Student: The target is the lactose-specific phosphotransferase enzyme IIA component from Bacillota.

Target sequence: MNYEEISFSIISYAGDAFATMREAINFAKKGEFEKAEETFQKAKDTLMEAHNVHTKLIVAETEGKTPEFSILLSHAQDTMMNAILFETITEEFIEMYKNK

Starting minibinder: QLKRMKKLEKLLEKILKKQKSIAKFTQELFIKEKNSKYPDNKEKIDLAKFIYEDTKQKYEIFKEALEDAKELIKEEEKKQ

Predicted complex (target, then binder):
Amino acid sequence: MNYEEISFSIISYAGDAFATMREAINFAKKGEFEKAEETFQKAKDTLMEAHNVHTKLIVAETEGKTPEFSILLSHAQDTMMNAILFETITEEFIEMYKNK
Amino acid sequence: QLKRMKKLEKLLEKILKKQKSIAKFTQELFIKEKNSKYPDNKEKIDLAKFIYEDTKQKYEIFKEALEDAKELIKEEEKKQ
Repeated sequence: MNYEEISFSIISYAGDAFATMREAINFAKKGEFEKAEETFQKAKDTLMEAHNVHTKLIVAETEGKTPEFSILLSHAQDTMMNAILFETITEEFIEMYKNK
Repeated sequence: QLKRMKKLEKLLEKILKKQKSIAKFTQELFIKEKNSKYPDNKEKIDLAKFIYEDTKQKYEIFKEALEDAKELIKEEEKKQ
């Protein structure tokens, strides 16, 4: 299993989700709420891809293939968790702009 | 609601403070590896630099969100 490739994949998917959520907030700021919701859903789908990749690490560990610790893998997991947090924040912003 | 907007602003301020601490810690690791006496591991230095820059990029996205929250609060307060 290539943990470096998996880590970069998680970082890439989470990073794309972040940018897409930023875009969704921008649509909500403009009053384009249907576009904001569509863009937000795209971001959630992208974040699901990051989760799917991360699950491969969990399966590998349960099969006794313990990865060596790496700061890149740690960063990948932190980035994914930060994106999950930002998902909740994005939902709040869209609601606030709708109720403005 | 103004109360909800202020709660979100406060939450974002707390997140940014913690992310700034993490970015500082990552930067210190990068500097420590750069100043390592022996052996100089360019791969480790490049990795630390990548992680620092990626962390900083996410920090800026949260900071932009904080600015949005502040703008919302200001606009709502003018309606009063």

All structures and outcomes here are computed predictions, and none is a measurement.

What does I61E do in the binder's second helix?

Tutor: I61 rests against the target's F18 and F86. With glutamate, the modelled interface deteriorates. E61 touches F18 and R22 but loses F86, so a charged group probably suits this aromatic patch poorly.

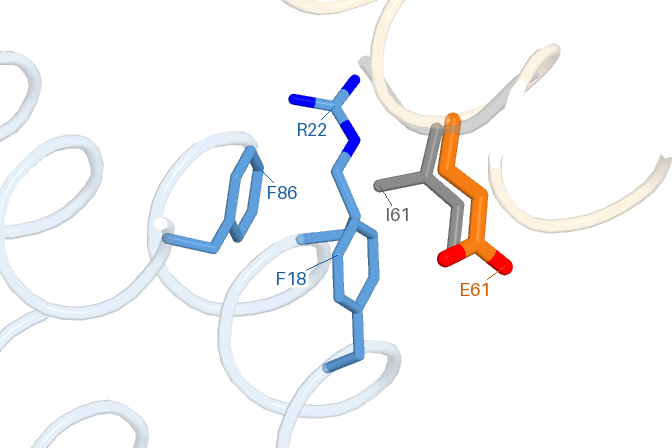
I61E beside target F18, R22 and F86, with the old side chain gray, the new one orange and target residues blue. Here and below, any dashes link polar atoms that lie close in one sampled model; some don't hold up in repeat predictions, and the text doesn't count them.

Student: What about T55A, in the same helix?

Tutor: T55 only grazes target H75. The substitution is predicted to be neutral, and the template stays. Alanine grazes H75 too, suggesting that threonine adds little.

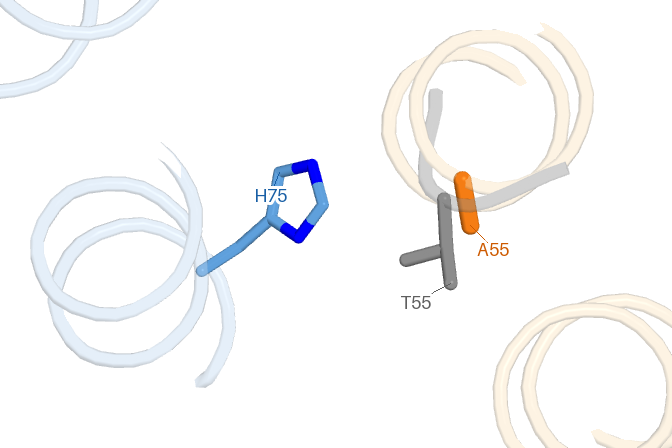
T55A near target H75.

Student: And D68E?

Tutor: D68 forms salt bridges with target R22 and K29 and lies against F93. Glutamate is predicted to be tolerated, without displacing the template. It gives up the salt bridges, keeps F93 and hydrogen-bonds to Y97. Either the exchange is even or those bridges matter little.

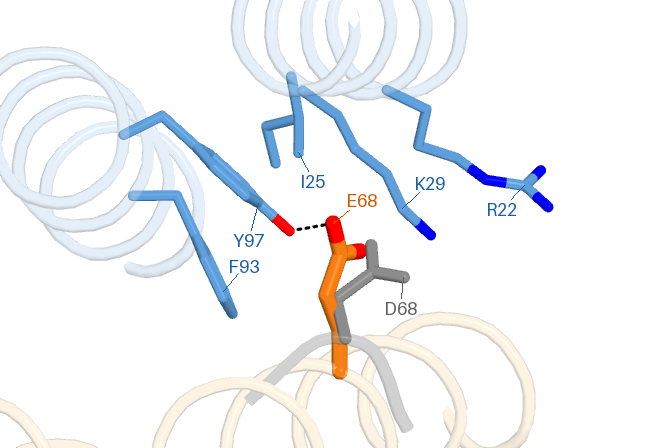
D68E among target R22, I25, K29, F93 and Y97.

Student: How does Q19N/A69I fare?

Tutor: Q19, in the first helix, brushes target N82, and A69, in the second, meets F93. The modelled interface improves, making this mutant the template. N19 still brushes N82, while I69 reaches M96 as well as F93. Fuller hydrophobic packing is a plausible reason, though neither substitution is tested alone.

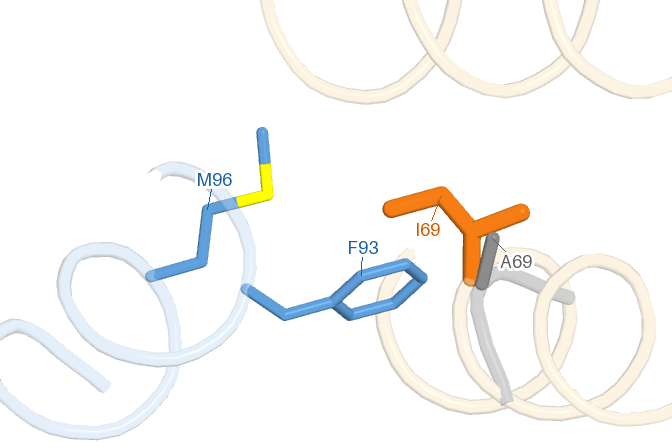
A69I against target F93 and M96.

Student: What happens with I69V/L72F?

Tutor: Binder I69 and L72 both contact target F93 and M96, and L72 also reaches Y97. The pair is predicted to be very damaging. V69 loses M96, as does binder L8, while F72 leaves F93 and touches M96, Y97 and K100. The hydrophobic cluster seems sensitive to shape, but either substitution could be responsible.

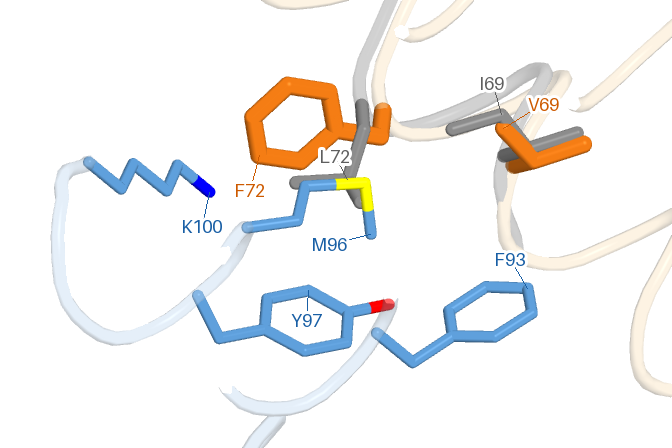
I69V/L72F with target F93, M96, Y97 and K100.

Student: And Q1M/L11V?

Tutor: Neither Q1, at the binder's tip, nor L11, in its first helix, touches the target steadily. This mutant is expected to reduce affinity. M1 skims target M96 and N99, and V11 makes no lasting contact. Binder I51, D54 and F62 lose packing elsewhere, so the effect may be indirect.

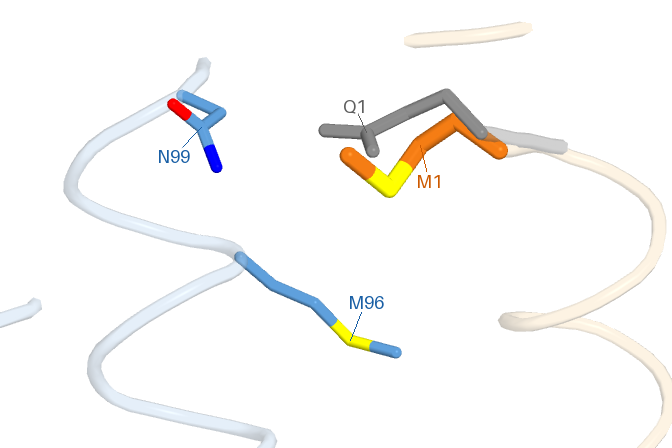
Q1M near target M96 and N99.

Student: What does A48N do?

Tutor: A48, in the second helix, has no stable contact with the target. Asparagine is predicted to be harmless, with no gain, so the template is unchanged. N48 makes no contact either, which probably explains the indifference.

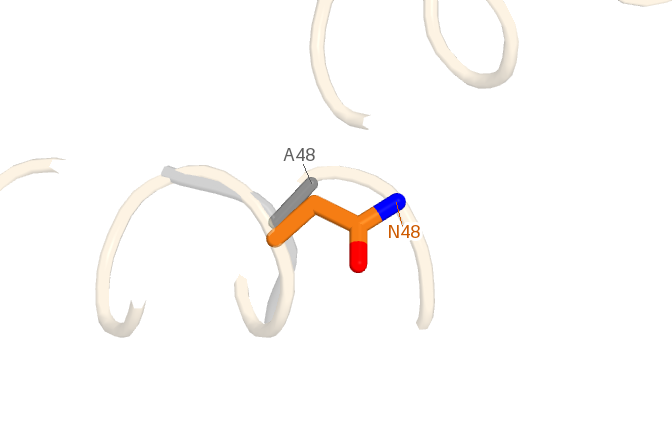
A48N, with no target residue close enough to draw.

Student: What about D54W/L72F?

Tutor: Binder D54 lies against target H75 and hydrogen-bonds to it, while binder L72 meets F93, M96 and Y97. The combination is predicted to be highly deleterious. The binder's placement becomes too uncertain to read contacts from. Tryptophan may crowd H75, but L72F also appeared in an earlier mutant that fared badly, so the blame cannot be assigned.

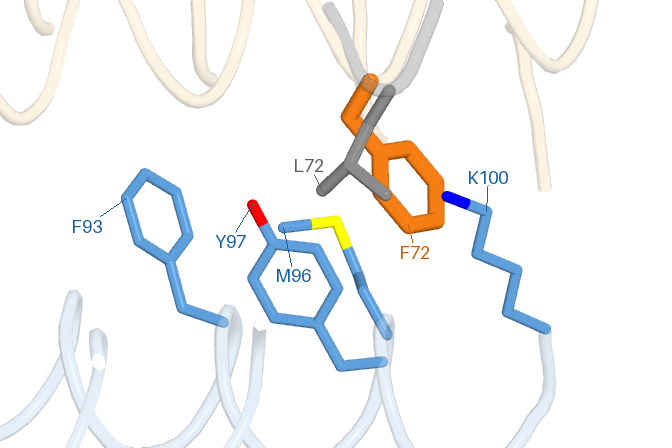
L72F with target F93, M96, Y97 and K100.

Student: And T55S/D68L?

Tutor: T55 skims target H75, and D68 pairs with R22 and K29 while touching F93. These substitutions are expected to enhance affinity, and both enter the template. S55 still skims H75. L68 sheds the salt bridges but stays against K29 and F93, and binder F62 gains target I89. Leucine plausibly suits the aromatic ring and lysine's hydrocarbon stem, although serine may contribute too.

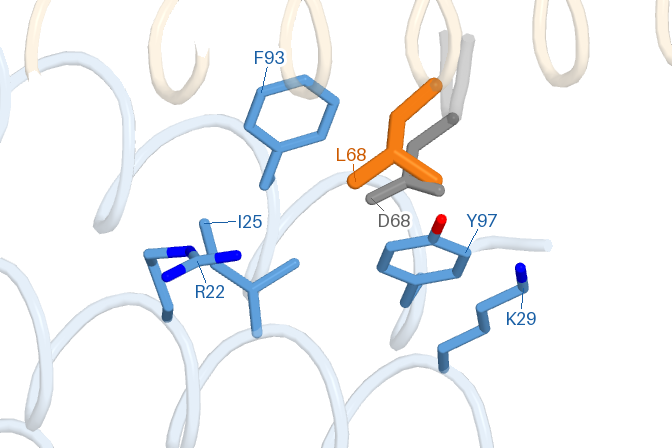
D68L among target R22, I25, K29, F93 and Y97.

Student: How does D54Q fare?

Tutor: D54 supplies the hydrogen bond to target H75. With glutamine, the modelled interface deteriorates sharply. Q54 leaves H75 for target I11, and a hydrogen bond between binder N19 and target N82 disappears. The short carboxylate probably fits the histidine in a way that a longer, neutral amide cannot.

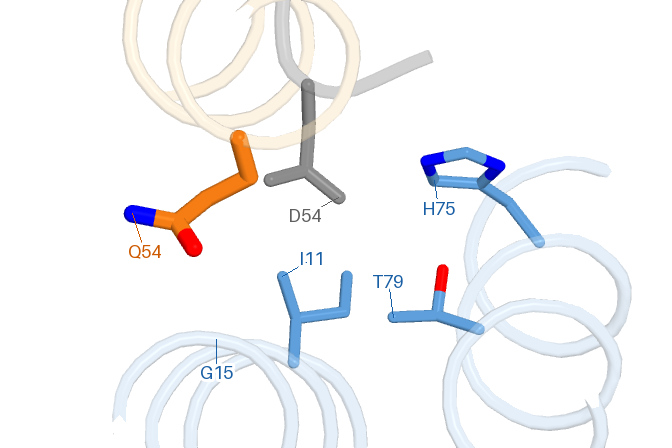
D54Q with target I11, G15, H75 and T79.

Student: What about Q1M alone?

Tutor: Q1 has no steady partner on the target. Methionine is predicted to be harmful. M1 settles against target N99, and binder D54 gains a hydrogen bond to T79, so the contacts do not explain the decline.

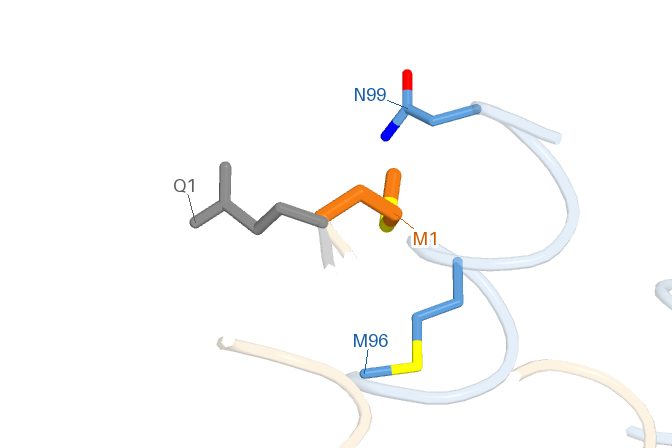
Q1M beside target M96 and N99.

Student: And K7A/K18H?

Tutor: Neither of these first-helix lysines holds a contact with the target. The pair is predicted to be deleterious. A7 remains clear of it, H18 grazes target D78, and binder R4 loses its packing against M96. Removing positive charge near an acidic target might matter, but the contacts give no clear reason.

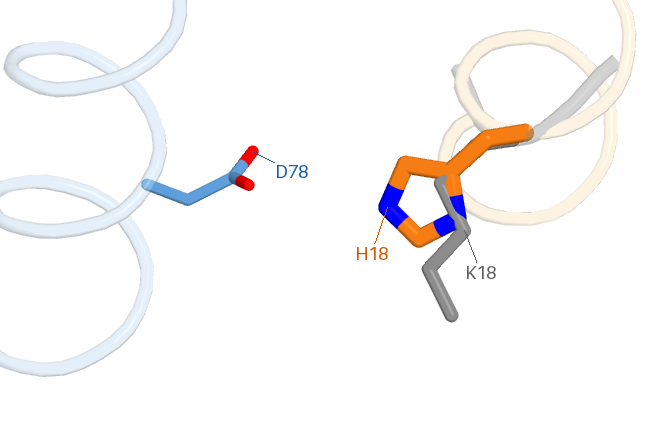
K18H near target D78.

Student: What does L68Y/K79W do?

Tutor: L68 sits against target K29 and F93, and K79, near the binder's end, brushes K100. The mutant is expected to reduce affinity. Y68 keeps leucine's partners, adds I25 and hydrogen-bonds to N26, while W79 has no steady contact and binder F62 loses I89. The larger ring may shift the helix, or the tryptophan may be the cost.

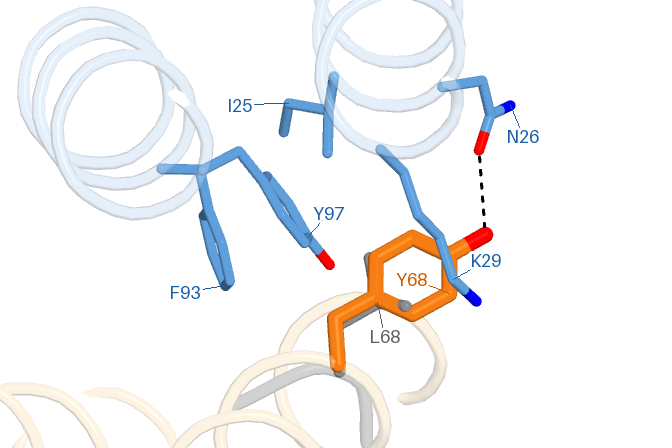
L68Y among target I25, N26, K29, F93 and Y97.

Student: And L47Y/L68M?

Tutor: Binder L47 nestles against target F8 and L72, and L68 against K29 and F93. Together the substitutions are predicted to be severely damaging. Y47 keeps F8 and hydrogen-bonds to target E4 but loses L72. M68 trades K29 for I25, and binder F62 again loses I89. Leucine's compact, branched shape may fit better at either site or both.

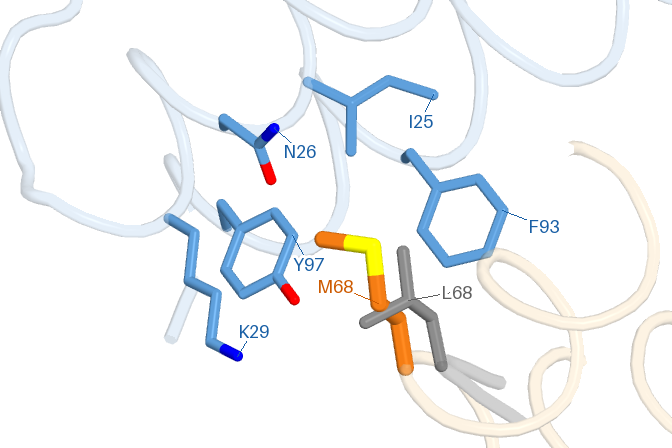
L68M among target I25, N26, K29, F93 and Y97.

Student: What about I15A?

Tutor: I15, in the first helix, presses against target L85. Alanine is predicted to be beneficial and joins the template. A15 hardly reaches L85, but binder L11 and F62 now contact it. The smaller side chain probably lets its neighbours close around that leucine.

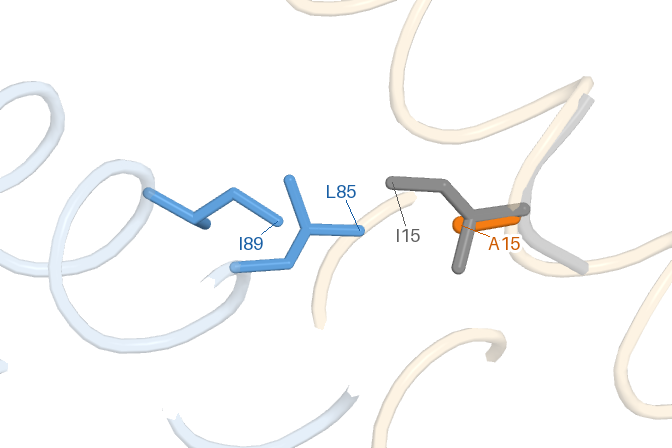
I15A near target L85 and I89.

Student: How does K58L fare?

Tutor: K58, in the second helix, lies along target F18. With leucine, the modelled interface deteriorates. L58 keeps F18 and adds T79, so lost contacts are not the explanation. Lysine may do better because its stem can cover the ring while its charged tip stays in water.

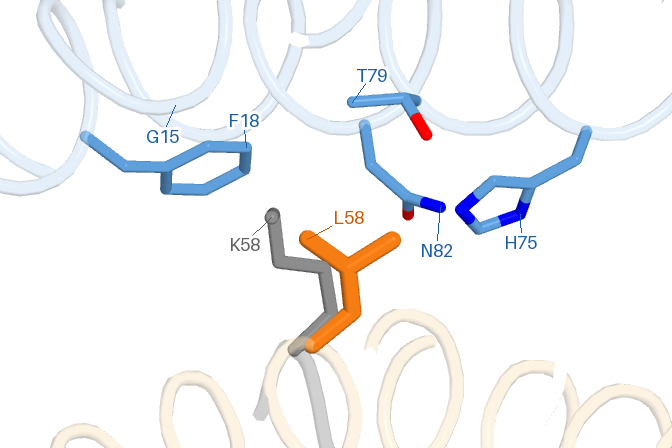
K58L with target G15, F18, H75, T79 and N82.

Student: And R4K/L12K?

Tutor: In the first helix, R4 forms a salt bridge with target E92, and L12 contacts I89 and F93. This mutant is predicted to be extremely harmful, and no reliable binding arrangement emerges. Placing lysine's charge against a hydrophobic patch is the likelier cause, though R4K is not tested separately.

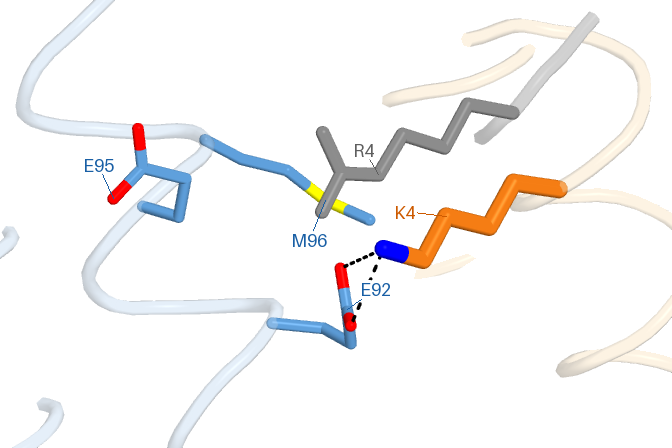
R4K near target E92, E95 and M96.

Student: Which design is best overall?

Tutor: The template carrying I15A/Q19N/T55S/D68L/A69I. Its interface is modelled with confidence and is predicted to be much better than the starting one.

Final sequence: QLKRMKKLEKLLEKALKKNKSIAKFTQELFIKEKNSKYPDNKEKIDLAKFIYEDSKQKYEIFKEALELIKELIKEEEKKQ

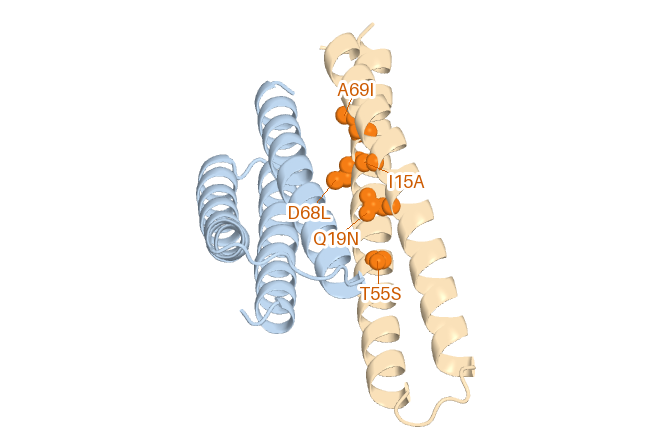
The final complex, with the target pale blue, the binder pale orange and side chains that differ from the start as orange spheres.

Student: What does this target want from a binder?

Tutor: The predictions favor a closely fitted hydrophobic face. Binder M5, L8, L12, A65, L68, I69 and L72 cover the target's patch of I89, F93, M96 and Y97. Binder I61 and F62 cover F18 and F86, while L47, F50 and I51 meet the region of target F8, I11, I71 and L72. Branched aliphatic side chains look best at binder positions 47, 61, 68, 69 and 72, though most of that evidence comes from paired substitutions. Position 15 favors alanine over isoleucine, apparently leaving room for L11 and F62 around target L85.

Among the binder's polar residues, the predictions favor aspartate at 54 for target H75 and lysine at 58 beside F18. N19 hydrogen-bonds to target N82, and R4, E64 and E75 form salt bridges with target E92, R22 and K100, although their individual worth is untested. Positions 48 and 55 accept the modest changes tried.

The predictions argue against glutamate at 61, glutamine at 54, leucine at 58 and methionine at 1. Lysine at 12 and aromatic rings at 47, 54, 68 or 72 are suspect, but appear only in pairs. An added contact is no guarantee of a better predicted interface, and a smaller side chain can help when it makes room for its neighbours.